Design review: a minibinder against a bacterial response regulator

The starting design is an 81-residue helical minibinder set against a bacterial response regulator. Every structure and binding change described here is a computational prediction, not an experimental observation.

Target sequence: MADQLQICIVEDSPPIRRLMEVLLTKAGFAVVSFERVDEAIRWLQEHRPLAVLCDLILPDGNGIDVLRAVRAQPGGEQIPVVAVTGLAQEKDQEYYLHHGFDAYLIKPLSTVTFAAQVREILERKEALPPTGS

Starting design: QPLSLSDVFNLRALGYSDEETIRIKFRLYEEIRRLFIDAGYSPEETDRDLEELFRHTAGGDEELFERYMREVREEMERERQ

Co-folded model of the target and the binder:
Amino acid sequence: MADQLQICIVEDSPPIRRLMEVLLTKAGFAVVSFERVDEAIRWLQEHRPLAVLCDLILPDGNGIDVLRAVRAQPGGEQIPVVAVTGLAQEKDQEYYLHHGFDAYLIKPLSTVTFAAQVREILERKEALPPTGS
Amino acid sequence: QPLSLSDVFNLRALGYSDEETIRIKFRLYEEIRRLFIDAGYSPEETDRDLEELFRHTAGGDEELFERYMREVREEMERERQ
Repeated sequence: MADQLQICIVEDSPPIRRLMEVLLTKAGFAVVSFERVDEAIRWLQEHRPLAVLCDLILPDGNGIDVLRAVRAQPGGEQIPVVAVTGLAQEKDQEYYLHHGFDAYLIKPLSTVTFAAQVREILERKEALPPTGS
Repeated sequence: QPLSLSDVFNLRALGYSDEETIRIKFRLYEEIRRLFIDAGYSPEETDRDLEELFRHTAGGDEELFERYMREVREEMERERQ
């Protein structure tokens, strides 16, 4: 139980960060969260996450910096990095997916579908075994 | 149909009546409130965060946010009576 890899959340808005935490925890994921890029990067230097869910605009940087930190680690290309953001224009979505984000989820979140969306992305990236076997 | 947080600001366009709209807004607010409290947040923290969450969801439209909160608070009062 305690050895489960954690989803790393990077989100500066306390109510949104807390909503993500509770929805993912209720869905059975272990989570860790940060409000700042530098805190997340320091944690990533010491830990391998199950996945990273990261806002793109943060008070001390851009979510691309978190993505780069994940990709710089051994095996980092296998770790899903998902943008969870209010930047909804198609050009922004294309830009960030081109930088190597594995998926792009647009805020505001759905309390009903968010955890399932995350699970589907992780399964598609092969970070989780398929359910139902 | 599952409703997102933003759907609460567009329920009339989704075909809901005025009475249904108020009930749906209240149910969503209470659902998220219950999620926070069940996760161990205090009532004070929860109420503050819910207001900020729905203010954020209203996209900076303060009039829309205040209308939402007024309707939710009125329904809360009715449910307690």

Binder helices 2 and 3 lie across a helical stretch of the target. Binder Phe36 rests on target Arg18, Leu19 and Val22, and binder Asp49 forms a salt bridge with that arginine. Alongside, the binder's N-terminal segment and Ile32 meet the target loop running from Pro108 to Val112.

Trial 1. As a result of L5M/S6Y/F36W, predicted affinity decreases. In the starting design, binder Leu5 grazes target Leu19 and the loop, Ser6 sits against target Pro108, and Phe36 lies on the helix. The variant has no reliable bound structure. Two of the replacements add considerable bulk, so crowding is plausible, but no single mutation can be blamed.

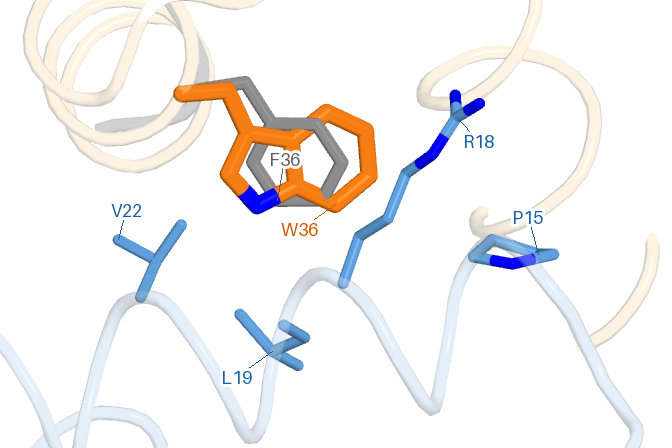
F36W beside target Pro15, Arg18, Leu19 and Val22, with the old side chain in gray, the new one in orange and target residues in blue. Dashes in these pictures mark polar contacts in a single prediction; the description keeps to bonds found in a majority of the models.

Trial 2. The F36Y/L64A variant is predicted to bind the target better, and it becomes the current lead. Binder Tyr36 keeps an aromatic ring on target Val22 but gives up the phenylalanine's contacts with Arg18 and Leu19. Binder position 64, in helix 4, makes no lasting contact as either residue. Binder Pro2, Ser4 and Thr57 also lose packing on the target loop, so the contacts do not explain the gain, and neither mutation can claim it alone.

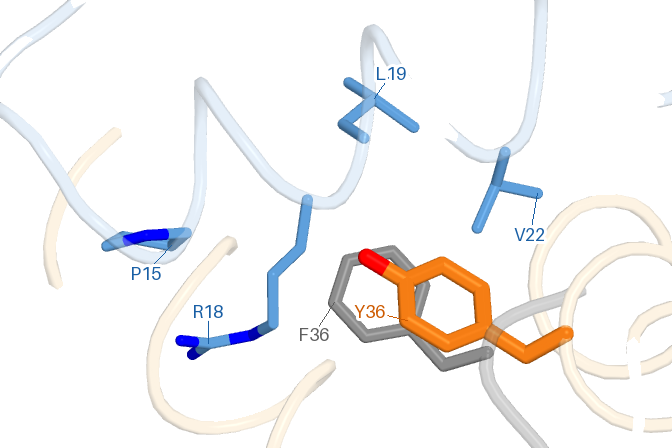
F36Y with target Pro15, Arg18, Leu19 and Val22.

Trial 3. With mutant Y36V, modelled binding is greatly diminished. The ring that lay on target Val22 gives way to a short, branched side chain, and no dependable pose emerges. Valine probably cannot span the same gap, and it is also less comfortable in a helix.

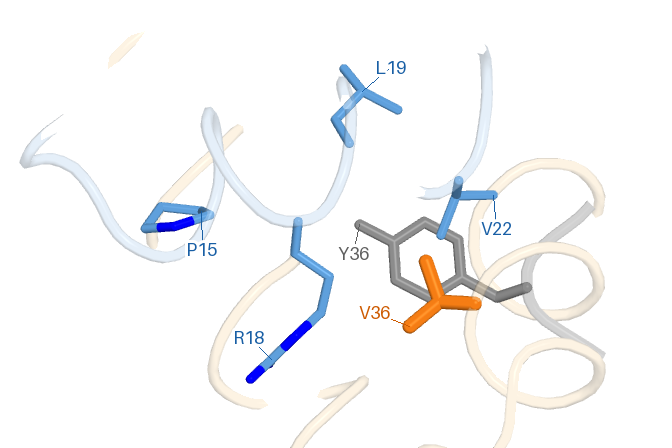
Y36V with target Pro15, Arg18, Leu19 and Val22.

Trial 4. For L5A/S6I/I32S, the predicted call is sharply reduced binding. In the current lead, binder Leu5 makes a backbone-to-backbone hydrogen bond with target Leu109, Ser6 touches target Pro108, and Ile32 leans on target Thr111. The variant cannot be placed with confidence. Removing hydrophobic bulk at positions 5 and 32 while adding it at 6 may spoil the fit to the loop.

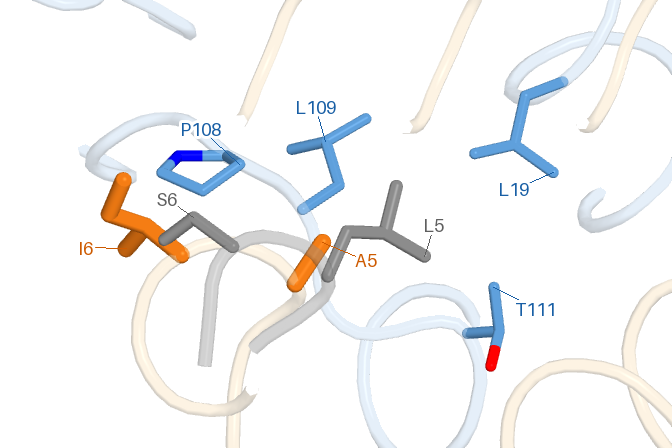
L5A/S6I with target Leu19, Pro108, Leu109 and Thr111.

Trial 5. Incorporating Y36W is expected to reduce affinity severely. Binder Tyr36 rests on target Val22, whereas the tryptophan variant finds no convincing pose. Aromatic character alone is evidently not enough. Taken with the valine result, this suggests a space suited to a single six-membered ring.

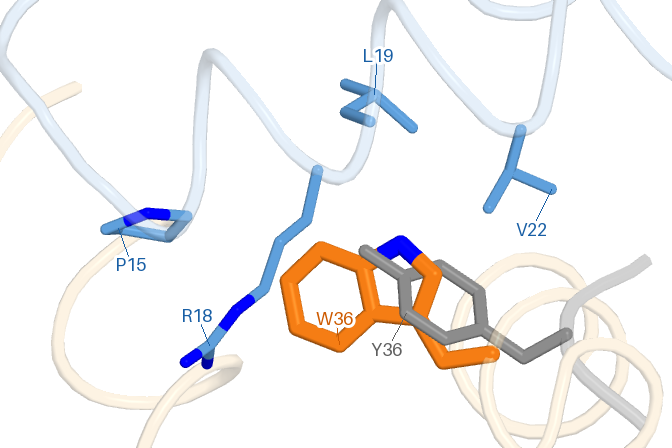
Y36W with target Pro15, Arg18, Leu19 and Val22.

Trial 6. Binding is computed for D49E, and the result is a large gain over the current lead, which this variant replaces. Both acids, on binder helix 3, pack against target Arg18 and form a salt bridge with it. Glutamate's extra methylene may let the charges meet with less strain, and glutamate generally suits a helix better than aspartate. Binder Ala39 also comes to rest on target Val22, hinting at closer seating of helix 2.

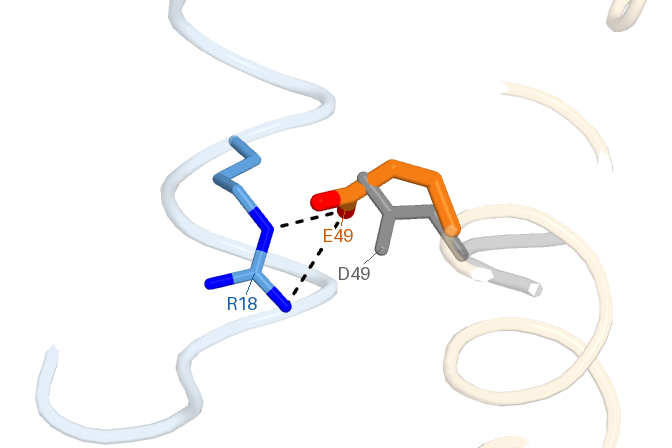
D49E with target Arg18.

Trial 7. As a result of L35H/Y41G/L53V, predicted affinity falls steeply. Binder His35 keeps the leucine's contact with target Lys26 and adds Leu23, while Val53 still meets target Pro15 and Leu19. Gly41 loses the tyrosine's light touch on target Arg18 and Val22. Binder Asp38 gains a salt bridge with target Lys26, but Ala39 leaves target Val22 and Glu49 no longer packs on target Arg18. The new contacts apparently cannot offset looser packing along the helix.

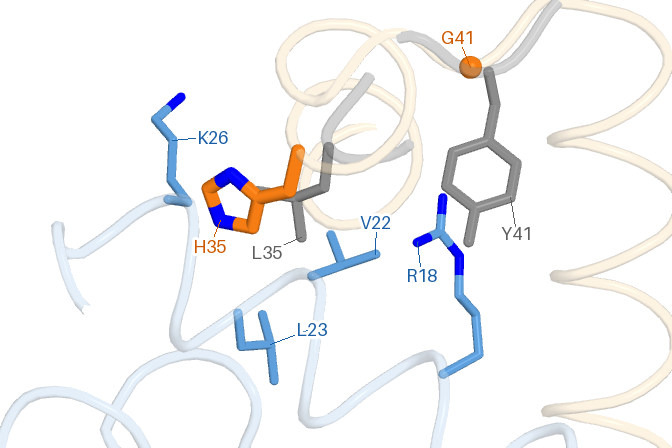
L35H/Y41G with target Arg18, Val22, Leu23 and Lys26.

Trial 8. The S6A variant is predicted to bind about as well as the current lead, which stays in place. Alanine at this binder helix 1 position sits on target Pro108 just as serine does, so the hydroxyl seems dispensable here.

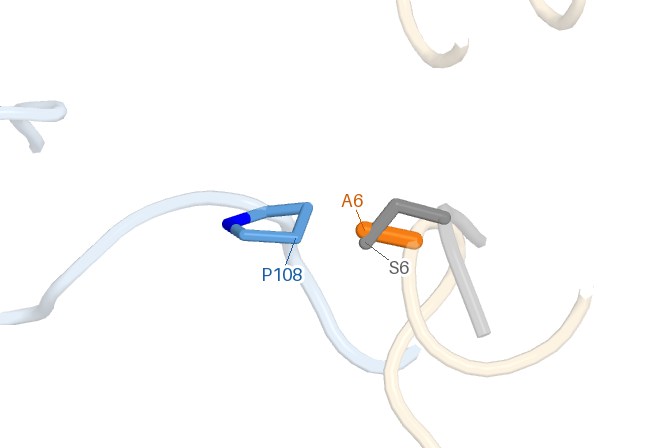
S6A with target Pro108.

Trial 9. With mutant S6V/L28S, modelled binding is much diminished. Binder Ser6 adjoins target Pro108 and Leu28 only brushes target Thr111; after mutation there is no trustworthy pose. Valine may be too wide beside the proline, or serine at 28 may weaken the binder's own core. This trial cannot separate the two.

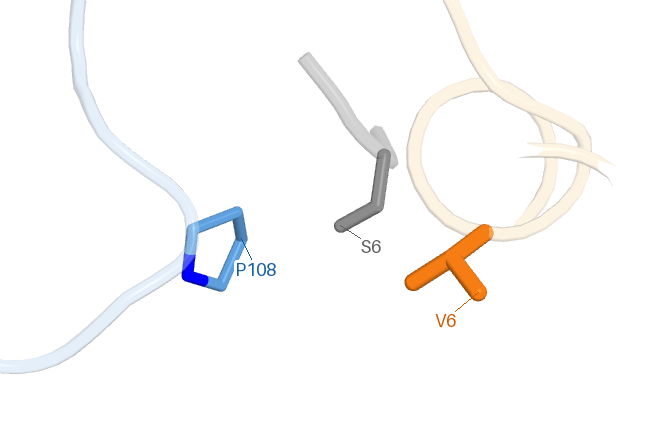
S6V with target Pro108, the variant laid onto the earlier design's pose.

Trial 10. For L35W/E52D/H56D, the predicted call is a heavy loss of binding. In the current lead, binder Leu35 lies against target Lys26, and Glu52 covers target Pro15 while pairing with Arg18. Binder His56 hydrogen-bonds to target Ser13 and packs on Pro15 and Ile16. The variant's placement is uncertain. Short, charged aspartates are likely poor covers for that nonpolar patch, and tryptophan may crowd position 35.

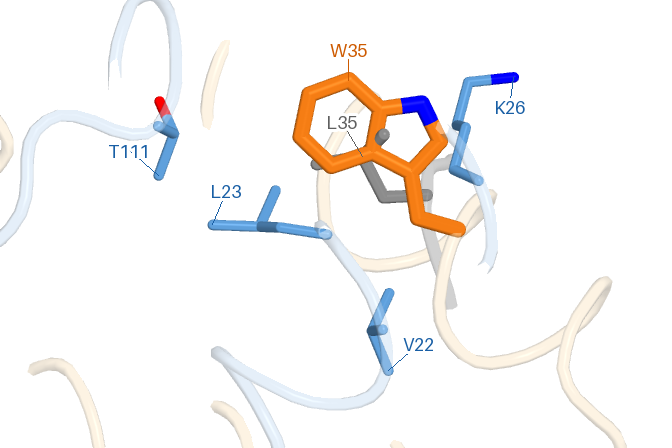
L35W with target Val22, Leu23, Lys26 and Thr111.

Trial 11. Incorporating S4T/L35A/A39V is expected to boost affinity, and all three mutations pass into the current lead. Binder Thr4 extends the serine's contact from target Pro108 to Leu109. Ala35 still touches target Lys26, while Val39 reaches beyond target Val22 to Thr25 and Lys26. Binder Leu3 gains a backbone hydrogen bond to target Ser110, and Asp38 a salt bridge with target Lys26. Shifting bulk one turn along helix 2 may improve the fit, though the credit belongs to the set.

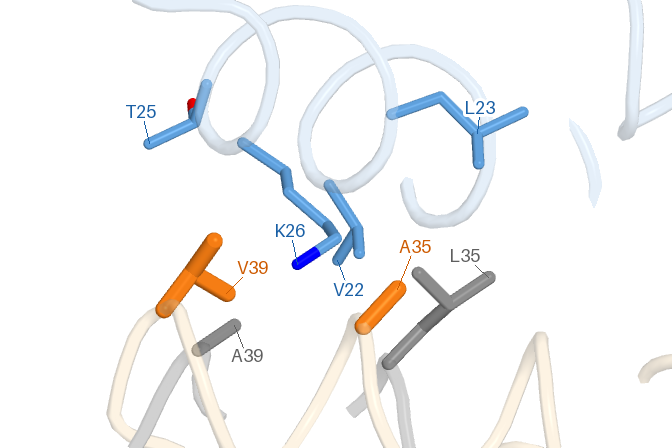
A39V/L35A with target Val22, Leu23, Thr25 and Lys26.

Trial 12. Binding is computed for S6A/T21A/E71Y, and the result is a large loss relative to the current lead, with no reliable pose. Binder Ser6 touches target Pro108, but Thr21 and Glu71 have no persistent target contact. S6A alone was neutral on the previous lead, so suspicion falls on the other two, perhaps through the binder's fold. The contacts themselves offer no explanation.

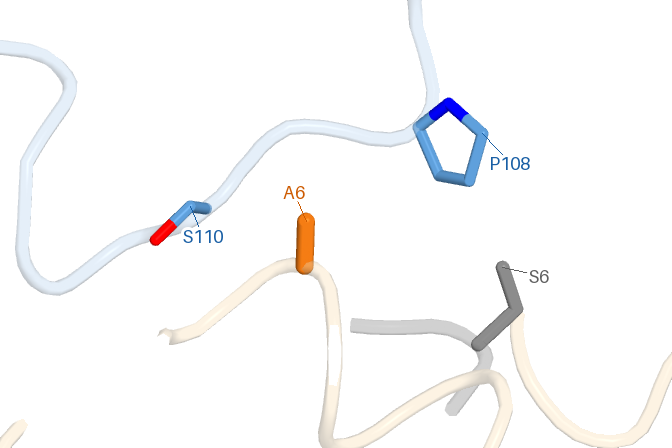
S6A with target Pro108 and Ser110, the variant laid onto the earlier design's pose.

Trial 13. As a result of Y36I, predicted affinity drops sharply. In the current lead, binder Tyr36 packs on target Leu19 and Val22 and hydrogen-bonds to the Leu19 backbone. Isoleucine offers neither a flat ring nor a hydroxyl, and the variant finds no settled position. As with valine, hydrophobicity alone appears insufficient.

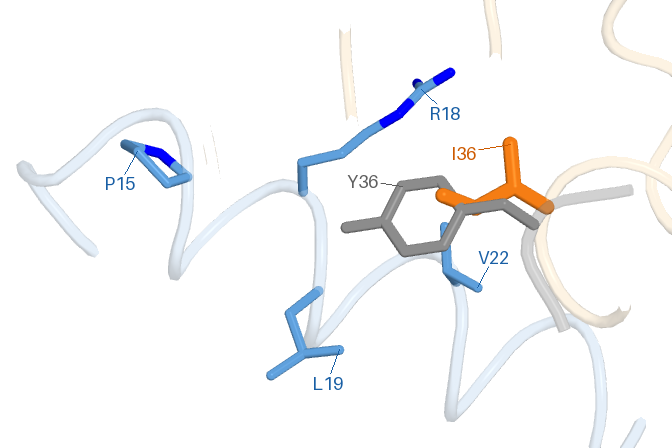
Y36I with target Pro15, Arg18, Leu19 and Val22.

Trial 14. The P2H/V39D/Y41Q variant is predicted to bind the target worse. Binder His2 adds target Val112 to the proline's contact with Thr113. Asp39 trades packing on target Val22, Thr25 and Lys26 for a salt bridge with Arg18, and Gln41 leaves target Val22 to hydrogen-bond with the same arginine. Target Arg18 gains packing from binder Tyr36 but loses it from Glu49. Extra polar partners for the arginine seem a poor exchange for covering Val22.

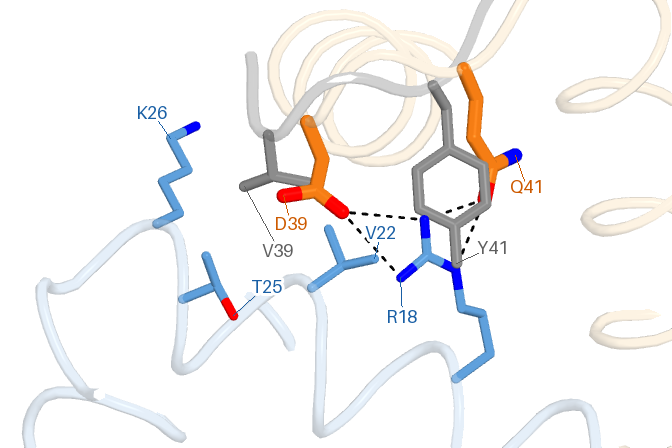
V39D/Y41Q with target Arg18, Val22, Thr25 and Lys26.

Trial 15. With mutant Y36D/D38S, modelled binding is strongly diminished, and no credible complex results. The mutations remove both the binder ring on target Leu19 and Val22 and the acid paired with target Lys26. A carboxylate against those nonpolar residues is probably costly, although its share is not isolated.

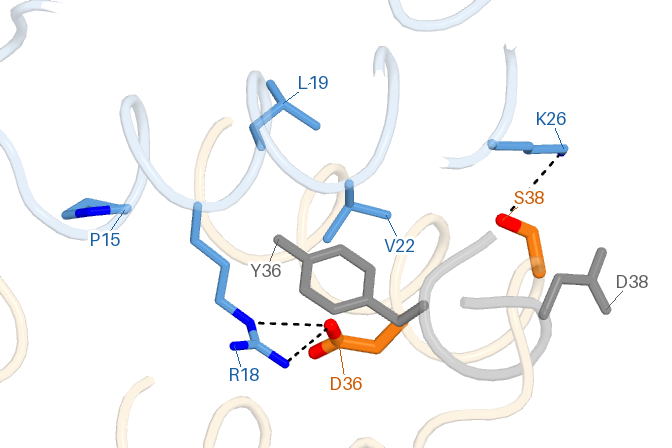
Y36D/D38S with target Pro15, Arg18, Leu19, Val22 and Lys26.

Trial 16. For P2T/L5I/I32Y, the predicted call is far weaker binding. Binder Thr2 keeps the contact with target Thr113. Tyr32 retains target Thr111, adds Leu19 and hydrogen-bonds to the Leu109 backbone. However, binder Ile5 only skims target Pro108 and Leu109, losing the leucine's backbone hydrogen bond to Leu109 and its packing on Thr111. Binder Leu3 also loses its bond to target Ser110. The larger ring or the branched isoleucine may be prying the N-terminal segment off the loop.

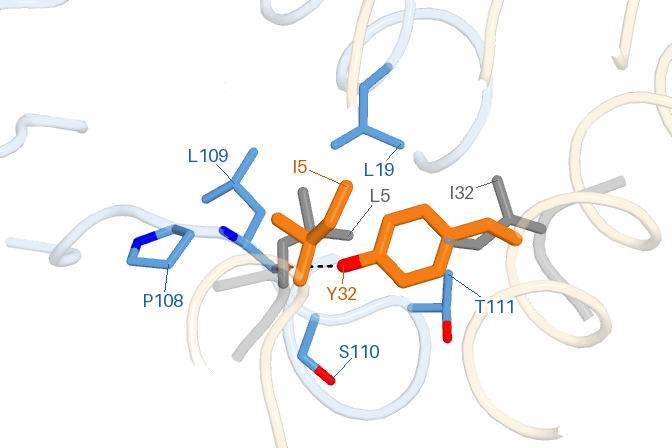
I32Y/L5I with target Leu19, Pro108, Leu109, Ser110 and Thr111.

The best design overall comes from trial 11 and carries S4T/L35A/F36Y/A39V/D49E/L64A. It is predicted to bind far better than the starting design, with a confidently modelled interface.

Final design: QPLTLSDVFNLRALGYSDEETIRIKFRLYEEIRRAYIDVGYSPEETDRELEELFRHTAGGDEEAFERYMREVREEMERERQ

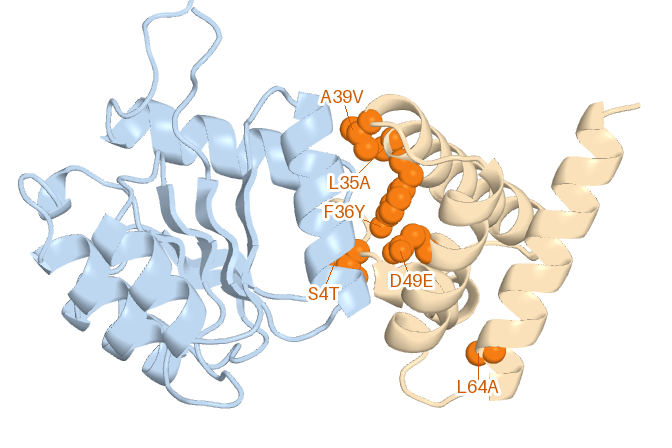
The whole final complex, with the target in pale blue, the binder in pale orange and side chains that differ from the start as orange spheres.

Against this target, the predictions favor a binder that covers target Leu19 and Val22 with a single aromatic ring at position 36, tyrosine in the best design. Beside it, they favor valine at binder position 39, as part of a set with alanine at 35 and threonine at 4. The clearest single gain is glutamate at binder position 49, paired with target Arg18. Binder Asp38 pairs with target Lys26, while Glu52, Leu53 and His56 cover the patch around target Pro15. At the target loop, the favored arrangement keeps the backbone hydrogen bonds of binder Leu3 and Leu5, Ile32 against target Thr111, and serine or alanine at binder position 6.

The predictions argue against valine, isoleucine or tryptophan at binder position 36. Less directly, since these changes come only in combinations, they disfavor aspartate there, bulk at position 6, and polar replacements at 39 and 41. New polar contacts are not worth pursuing when they cost the packing on target Val22 or the backbone pairing with the target loop.